Client: A tryptophan on the target sits among aromatic side chains from both chains of my antibody Fv. The target is a CdiI immunity protein domain-containing protein from Calidithermus.

Target sequence: MDKTEFPLFHSFVTTWFSEGMDFSELDSVADEMAHSVRQQTKKDFLREVELMLEARDWKTVGEFVKEHGRRRLSPERLEQMLLTIKKHLEIGIRNHENIFGLD

Starting Fv: VH: EVQLVESGGGLVKPGGSLKLSCAASGFTISEKDMSWVRQSPEKRLEWVAEVYGDSDDTYYPDTLTGRFTISRDNAKNTLYLEMTSLRSEDTAMYYCASIQFLTSYWGQGTLVTVSA VL: DIVMTQSPSSLAVSVGEKVTMSCRSSQSLTADLFGISFLAWFQQKPGQSPKMLIYWASRRASGVPDRFTGSGSGTDFTLTISSVQAEDLAVYYCKQSAKGTTFGGGTKLEIK

A model of the two together, with the target as the first chain:
């Protein structure tokens, strides 16, 4: 898994996880993140998340998160995290479309 | 209800050792990033150790000489700080903390006094 | 290590006055692709442990009154209290978490 293929996930893991990431806060953090980024960034990050969810290679994703985010997450936690991020990116994309139209 | 309760502070001579404990309740300690933060008599806050949630990875500020060791016992839901080769400059209130994005939890602290 | 510098070290104001205090970092605290600064503000009232006021430079933590406003990005950050109340007597600390964790030296706010 190469950080040049997953630049937004790499950035998420290296920065947000340095803040003392707590899974009970994940839903609120993902919501705030989705409100903080441009529409194209939301779409690009959603694509990265969907690729990881489709592949389900939790060993590779887990090693990436351990190396860059210094967390040893179970496959269940990795999937939970990605599904939560996906949910909020989809909400953010839809809200932007409702306000400004499809793009 | 989240609670953090520190213990093990006290008076110690220079060169001595102490092991601080922090009993946690209301959450699972292995799921949270946990820290020790000390406050000097001059009220300066200094992060001194961290252990990340869901891993055993530990981190210390570059300025420490490696005299402090953070650890946790997940079965007892307890965080520890082992301090060795103590000096007068280590005199402080030691807080156990979980500092998150949206919230922070701190204990009341345990006082460590290093004096001849 | 990232050095955090706060100013002023102390100030005294009357209830109702506006207060501004600053925090400067030796390196940028901005996340690359998301534009978020990993700077938090904490309040410590006498005899209490610190409480988070502001995260990501400008977001208020839950239950924090609207009179507290965080601003800035990169290396220069400001905490503003628009109308100081008696209960705002405290030491205010900034904290960076972009690379490890470092606290500023604090700003003591006294109520005249």
């Amino acid at each position: 898994m190469d950080k040049t293929e997953f630049p937004l996930f790499h950035s998420f893991v290296t920065t947000w996880f340095s803040e003392g990431m707590d899974f009970s806060e994940l839903d609120s953090v993902a919501d705030e993140m989705a409100h903080s980024v441009r529409q194209q960034t939301k779409k690009d990050f959603l694509r990265e998340v969907e690729l990881m969810l489709e592949a389900r290679d939790w060993k590779t994703v887990g090693e990436f998160v351990k190396e860059h985010g210094r967390r040893r997450l179970s496959p269940e936690r990795l999937e939970q995290m990605l599904l939560t991020i996906k949910k909020h990116l989809e909400i953010g994309i839809r809200n932007h479309e409702n306000i400004f139209g499809l793009d | 209800e989240v609670q953090l309760v520190e213990s093990g502070g006290g008076l110690v001579k220079p060169g001595g050792s102490l092991k601080l404990s922090c009993a946690a309740s209301g959450f699972t300690i292995s799921e949270k990033d946990m820290s020790w933060v000390r406050q000097s008599p001059e009220k300066r806050l200094e992060w001194v150790a961290e252990v990340y949630g869901d891993s055993d990875d530990t981190y210390y500020p570059d300025t420490l000489t490696g005299r402090f060791t953070i650890s946790r016992d997940n079965a007892k839901n307890t965080l520890y700080l082992e301090m060795t080769s103590l000096r007068s400059e280590d005199t402080a209130m030691y807080y156990c903390a979980s500092i998150q994005f949206l919230t922070s939890y701190w204990g009341q602290g345990t006082l460590v006094t290093v004096s001849a | 290590d990232i050095v955090m510098t706060q100013s002023p070290s102390s100030l005294a104001v009357s209830v109702g006055e506006k207060v501004t205090m600053s925090c400067r970092s030796s390196q940028s605290l901005t996340a690359d692709l998301f534009g978020i600064s990993f700077l938090a503000w904490f309040q410590q009232k006498p005899g209490q442990s610190p409480k988070m006021l502001i995260y990501w430079a400008s977001r208020r933590a839950s239950g924090v009154p609207d009179r507290f406003t965080g601003s800035g990005s990169g290396t220069d950050f400001t905490l503003t209290i628009s109308s100081v109340q008696a209960e705002d007597l405290a030491v205010y600390y900034c904290k960076q978490s972009a690379k490890g964790t470092t606290f500023g030296g604090g700003t003591k706010l006294e109520i005249k």

What surrounds that tryptophan?

Consultant: That is target W16, on a helix, touched by HC F101 and LC F34, I36, F38 and W56. Nearby lie the target's acidic E19, D22, E25 and E32, and its arginine loop, R70 to R72. HC and LC mark the binder's heavy and light chains, each numbered sequentially; residues without a chain label are the target's. Every structure and binding outcome here is a prediction from a modelled interface, not a measurement.

Client: What about LC L33F+Y55W? The CDR-L1 leucine rests against P7, L8 and S11, and the framework tyrosine hydrogen-bonds to E32.

Consultant: Predicted binding is essentially unchanged, so the starting design remains the reference. Phenylalanine keeps P7 and L8, while tryptophan lies against E32 without the hydrogen bond. Both positions appear to accept extra bulk.

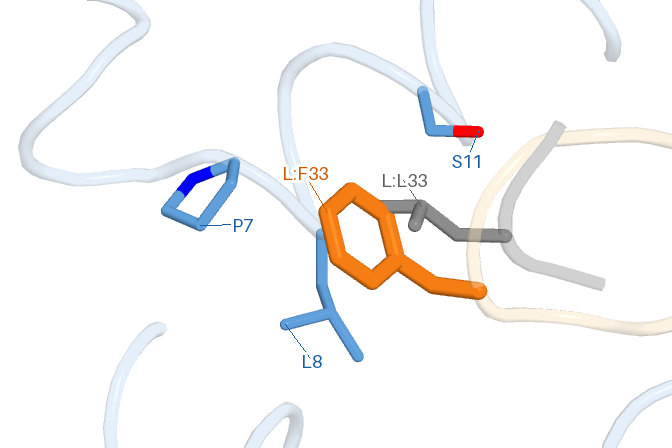
LC L33F beside P7, L8 and S11, with the old side chain gray, the new one orange and target residues blue. Here and below, any dashes link polar atoms that lie close in one sampled model; the text counts only contacts that most of the models share.

Client: And HC D33N+Q100L? The CDR-H1 aspartate touches G20 and pairs with R71; the CDR-H3 glutamine lies against D22 and E25.

Consultant: The modelled interaction gets stronger, and this variant becomes the reference. Asparagine gives up the salt bridge but hydrogen-bonds to the M21 backbone and, through its own backbone, to D22. Leucine keeps the glutamine's neighbours. Removing a negative charge beside this acidic stretch may help, though either replacement could be responsible.

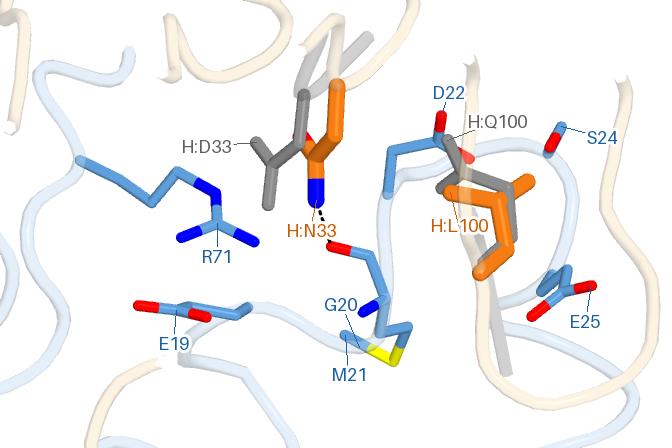
HC D33N+Q100L with G20, M21, D22, E25 and R71.

Client: Suppose that asparagine, now holding M21 and D22, reverts in HC N33D + LC F34Y? The CDR-L1 phenylalanine sits among S11, F12, W16, M33, V37 and F45.

Consultant: Predicted affinity is lower. Aspartate recovers R71 but drops the asparagine's hydrogen bonds. Tyrosine bonds to the L8 backbone and loses F12 and F45, so its hydroxyl may fit this largely nonpolar pocket poorly.

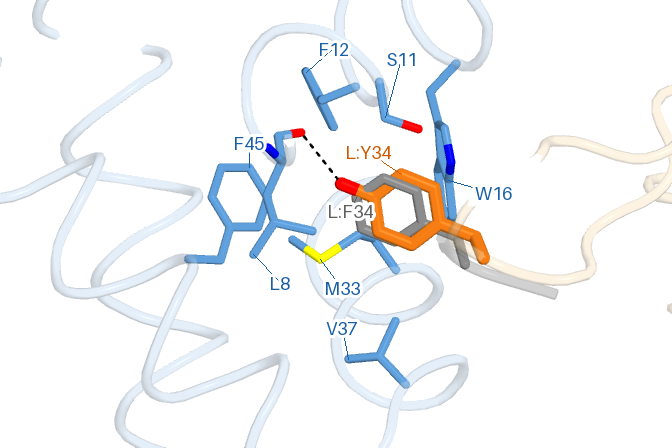
LC F34Y among L8, F12, W16, M33, V37 and F45.

Client: HC D54V + LC R59H replaces residues that form salt bridges with R77 and E32, respectively. What follows?

Consultant: Predicted binding is reduced. Valine only grazes the area around R77, and histidine hydrogen-bonds to S36 instead of pairing with E32. Losing the complementary charges is a plausible cause.

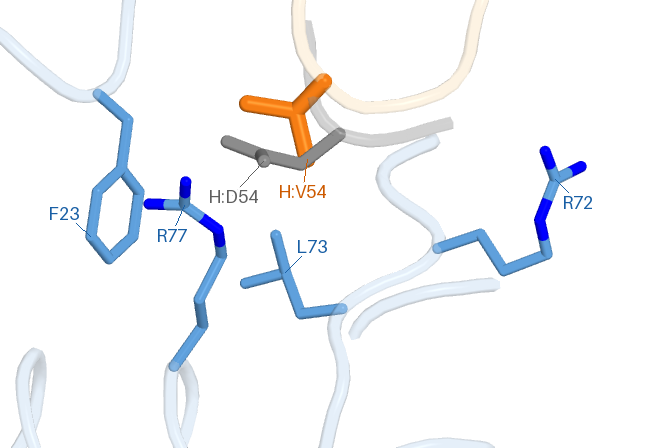
HC D54V near F23, R72, L73 and R77.

Client: How does HC L102I + LC F38D fare? The leucine touches E25 and bonds to it through its backbone; the phenylalanine covers T15 and W16.

Consultant: The modelled interaction gets weaker. Isoleucine retains E25 and adds S28, but aspartate abandons T15 and W16 and sits near the negative E19. Lost aromatic packing and charge repulsion probably contribute.

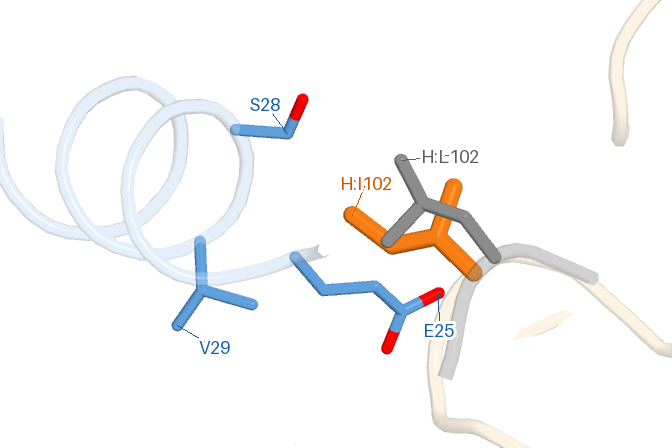
HC L102I beside E25, S28 and V29.

Client: Consider HC L100R + LC F38W. This leucine contacts D22 and E25, and the phenylalanine again starts on T15 and W16.

Consultant: Predicted affinity drops, even though arginine forms salt bridges with D22 and E25, and tryptophan keeps the old contacts while adding E19. HC N33 loses its hydrogen bonds to M21 and D22, suggesting that the larger side chains disturb the neighbouring fit.

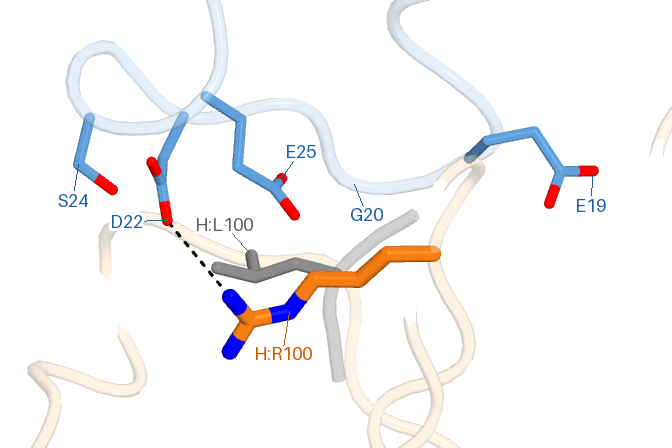
HC L100R with E19, D22 and E25.

Client: What of HC Y59D + LC T101N? The CDR-H2 tyrosine leans on R70, and the CDR-L3 threonine hydrogen-bonds to E19.

Consultant: Predicted binding stays about level, and the reference stands. Aspartate makes a salt bridge with R70, while asparagine scarcely reaches E19. A gain and a loss may cancel.

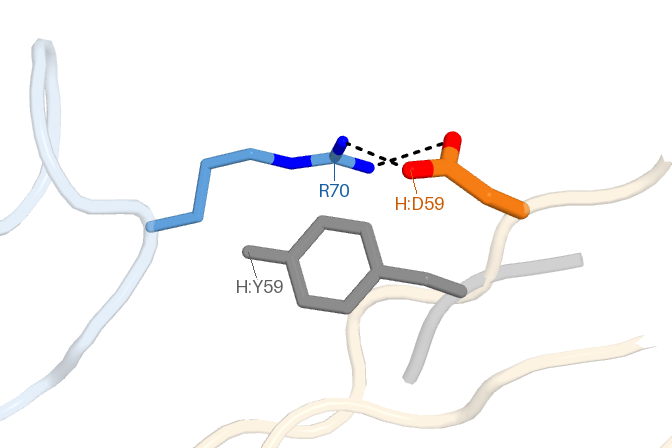
HC Y59D next to R70.

Client: And HC Y52F+G53Y, both in CDR-H2? The tyrosine rests on R70 and R71; the glycine has no consistent target contact.

Consultant: This pair weakens the modelled interaction. Phenylalanine keeps only R71, and the new tyrosine reaches D22 and F23, while HC N33 loses its bond to D22. A ring in place of glycine may crowd the loop or restrict its shape.

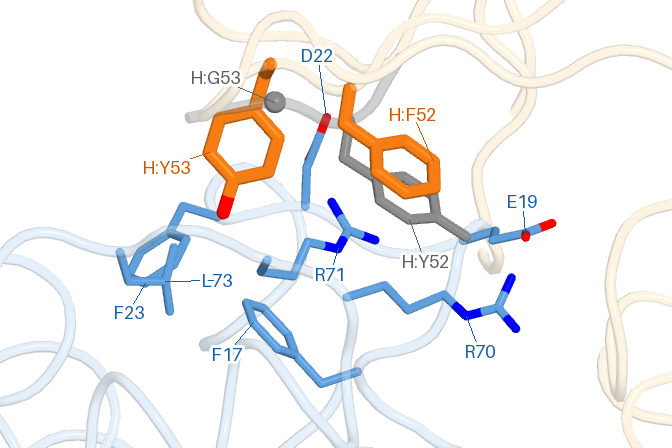
HC Y52F+G53Y with D22, F23, R70 and R71.

Client: What if that tyrosine on R70 and R71 changes in HC Y52F + LC A31L instead? The CDR-L1 alanine touches T15.

Consultant: Predicted affinity is about the same, so neither replacement is kept. Phenylalanine contacts S18, R70 and R71, and leucine finds no lasting partner. The hydroxyl looks dispensable here, which points toward HC G53Y as the previous variant's problem.

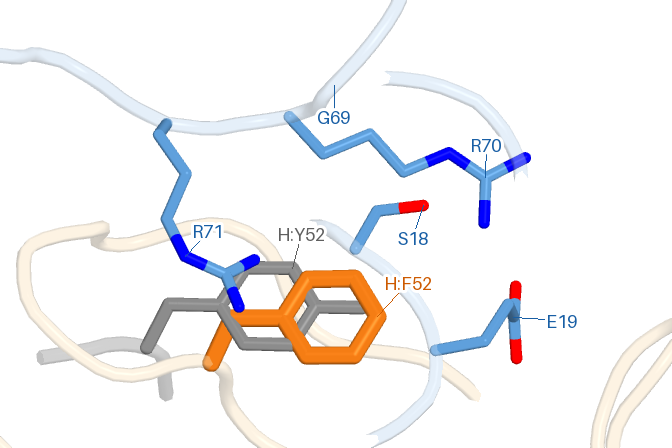
HC Y52F beside S18, R70 and R71.

Client: How about HC F101M + LC A31M? The CDR-H3 phenylalanine touches W16, G20 and M21, with backbone hydrogen bonds to G20 and E25. The alanine meets T15.

Consultant: There is little change in predicted binding, and the reference holds. HC M101 contacts W16, E19, M21 and V29 and keeps the E25 bond; LC M31 stays on T15. A flexible nonpolar chain can apparently stand in for this ring.

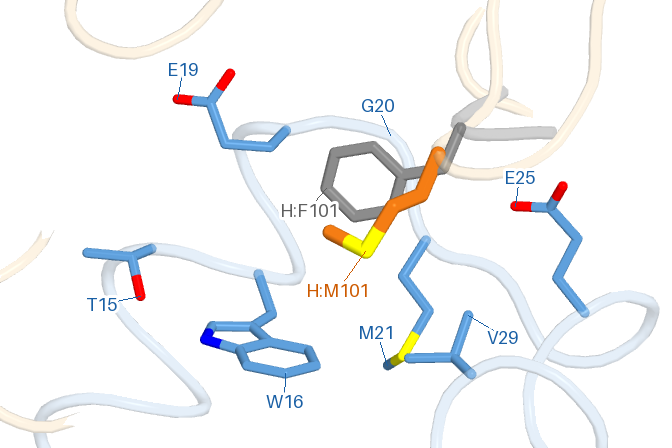
HC F101M among W16, E19, G20, M21, E25 and V29.

Client: Then HC L100I+L102R? The first leucine lies against D22 and E25; the second has its contact and backbone bond with E25.

Consultant: Binding is predicted to be reduced. Isoleucine shifts to G20 and arginine pairs with E32, leaving neither on E25. The new salt bridge seems unable to make up for that rearrangement of CDR-H3.

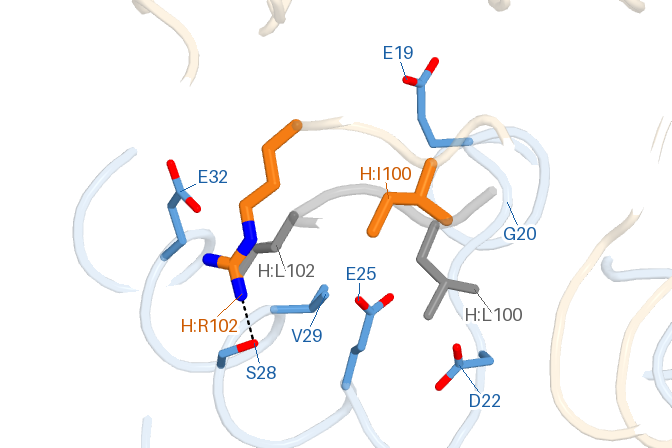
HC L100I+L102R with G20, D22, E25 and E32.

Client: HC G53A+L102Y changes the glycine that lacks a steady partner and the same leucine on E25. What happens?

Consultant: The computed affinity is lower. Alanine only brushes R71. Tyrosine still touches and hydrogen-bonds to E25, but the bond from its backbone is gone, and HC L100 leaves D22. Either larger residue might shift its loop.

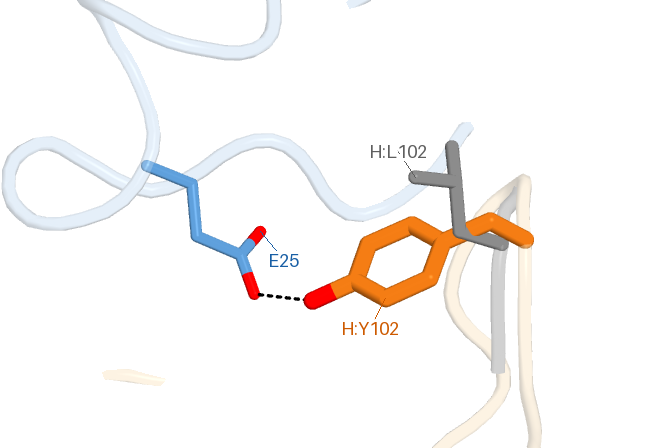
HC L102Y beside E25, with the old binder laid onto the new pose.

Client: What about LC F34I+R59V? The phenylalanine fills the pocket between F12, W16, M33, V37 and F45, and the CDR-L2 arginine pairs with E32.

Consultant: The interaction weakens in the model. Isoleucine reaches just M33 and V37, and valine hardly meets E32. An underfilled pocket and a missing salt bridge are both likely costs.

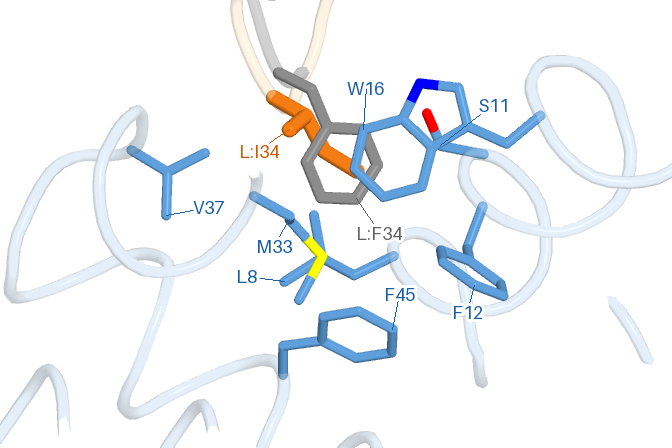
LC F34I among F12, W16, M33, V37 and F45.

Client: And HC N33M+L102F? The asparagine bonds to M21 and D22, the leucine to E25.

Consultant: Predicted binding is reduced. Methionine merely skims E19, G20 and D22, and has no amide for hydrogen bonding. Phenylalanine keeps the backbone bond to E25 but packs against S28 and V29, while HC T103 loses its backbone bond to E25. Added nonpolar bulk seems a poor exchange for those polar contacts.

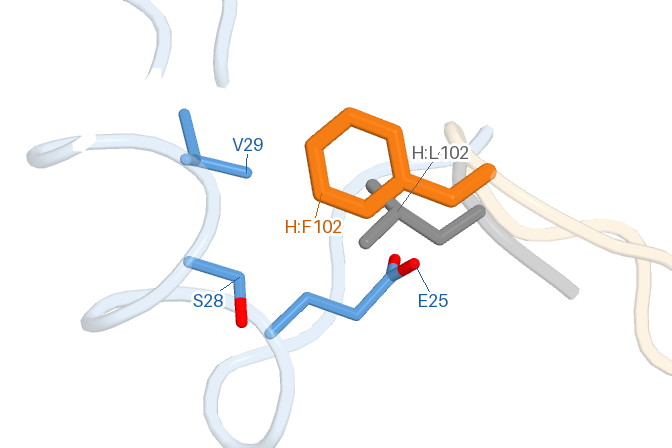
HC L102F with E25, S28 and V29.

Client: How does HC F101H + LC T101R compare? The phenylalanine lies against W16, G20 and M21, and the threonine hydrogen-bonds to E19.

Consultant: Predicted affinity is higher, making this the reference. Histidine packs against W16, E19, M21 and V29, keeps the E25 bond and adds a hydrogen bond to the W16 backbone. Arginine bonds to the backbone of S18 and E19. Both may help by satisfying exposed backbone groups on this helix, but their contributions cannot be separated.

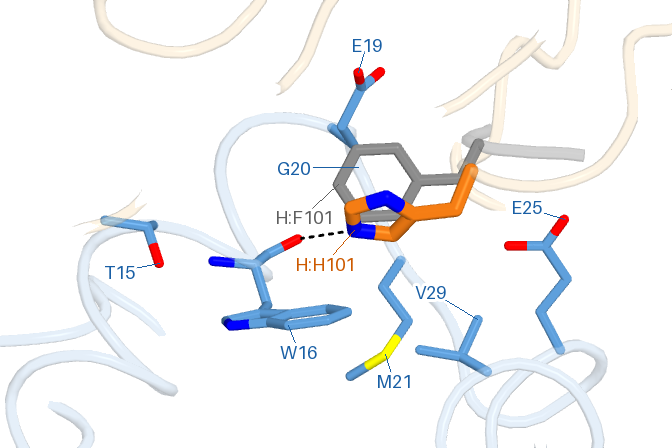
HC F101H among W16, E19, M21, E25 and V29.

Client: From there, what does LC A31D+S97N do? The alanine now only grazes T15. The CDR-L3 serine touches E19, and its backbone bonds to S18.

Consultant: Predicted binding is improved, and both replacements join the reference. Aspartate hydrogen-bonds to S11, while asparagine bonds to the E19 backbone and stays against that residue. LC R101 loses its own bond to that backbone. Short polar side chains appear well matched to these partners, though neither replacement appears alone.

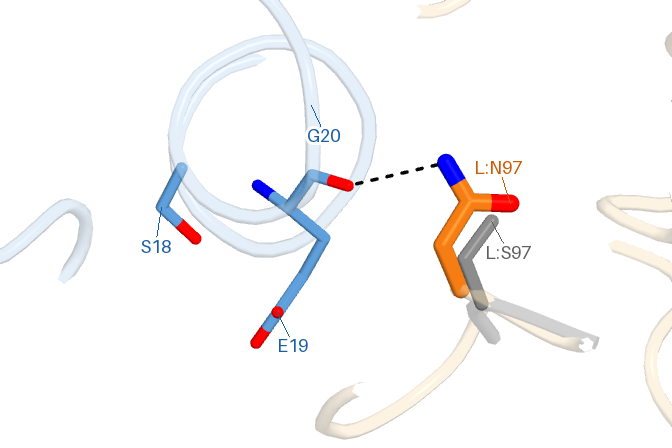
LC S97N beside S18, E19 and G20.

Client: What about HC N33E + LC L33Q? The asparagine still holds M21 and D22, and the leucine rests on P7 and L8.

Consultant: The modelled interaction gets much weaker. Glutamate pairs with R71 and bonds to the G20 backbone, giving up M21 and D22. Glutamine touches L8 and S11 but loses P7, and HC L102 leaves S28 and V29. A longer, negative side chain beside the acidic stretch may distort the fit, and losing the leucine may add to the cost.

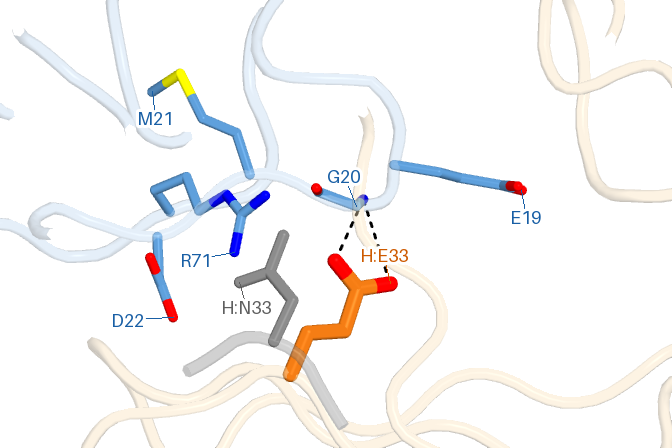
HC N33E with G20, M21, D22 and R71.

Client: Which design comes out best overall?

Consultant: The one carrying HC D33N+Q100L+F101H and LC A31D+S97N+T101R. Its predicted binding is greatly improved over the start, and its interface is modelled with confidence.

Final Fv: VH: EVQLVESGGGLVKPGGSLKLSCAASGFTISEKNMSWVRQSPEKRLEWVAEVYGDSDDTYYPDTLTGRFTISRDNAKNTLYLEMTSLRSEDTAMYYCASILHLTSYWGQGTLVTVSA VL: DIVMTQSPSSLAVSVGEKVTMSCRSSQSLTDDLFGISFLAWFQQKPGQSPKMLIYWASRRASGVPDRFTGSGSGTDFTLTISSVQAEDLAVYYCKQNAKGRTFGGGTKLEIK

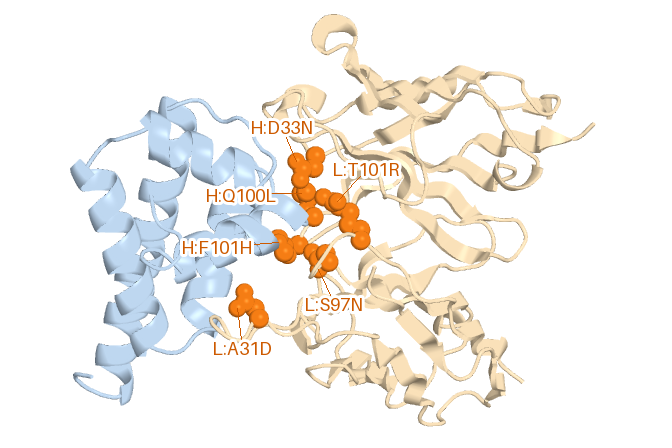
The whole final complex, with the target pale blue, the binder pale orange and side chains that differ from the start as orange spheres.

Client: So what does this target want from a binder?

Consultant: The predictions favor aromatic packing around W16, with LC F34 in the nonpolar pocket and LC F38 and W56 alongside. They also favor hydrogen bonds to the target backbone from W16 to M21, supplied by HC N33 and H101 and LC N97 and R101, with LC D31 reaching S11. Leucines suit HC 100 and 102 beside E25, while HC D54 and LC R59 provide opposite charges for R77 and E32.

Because the replacements come in pairs, individual blame remains an inference. Still, the predictions argue against an acid at HC 33 or LC 38, enlarging HC G53, or replacing LC F34 or HC L102. Above all, they discourage gaining a salt bridge at the expense of existing backbone hydrogen bonds and close packing.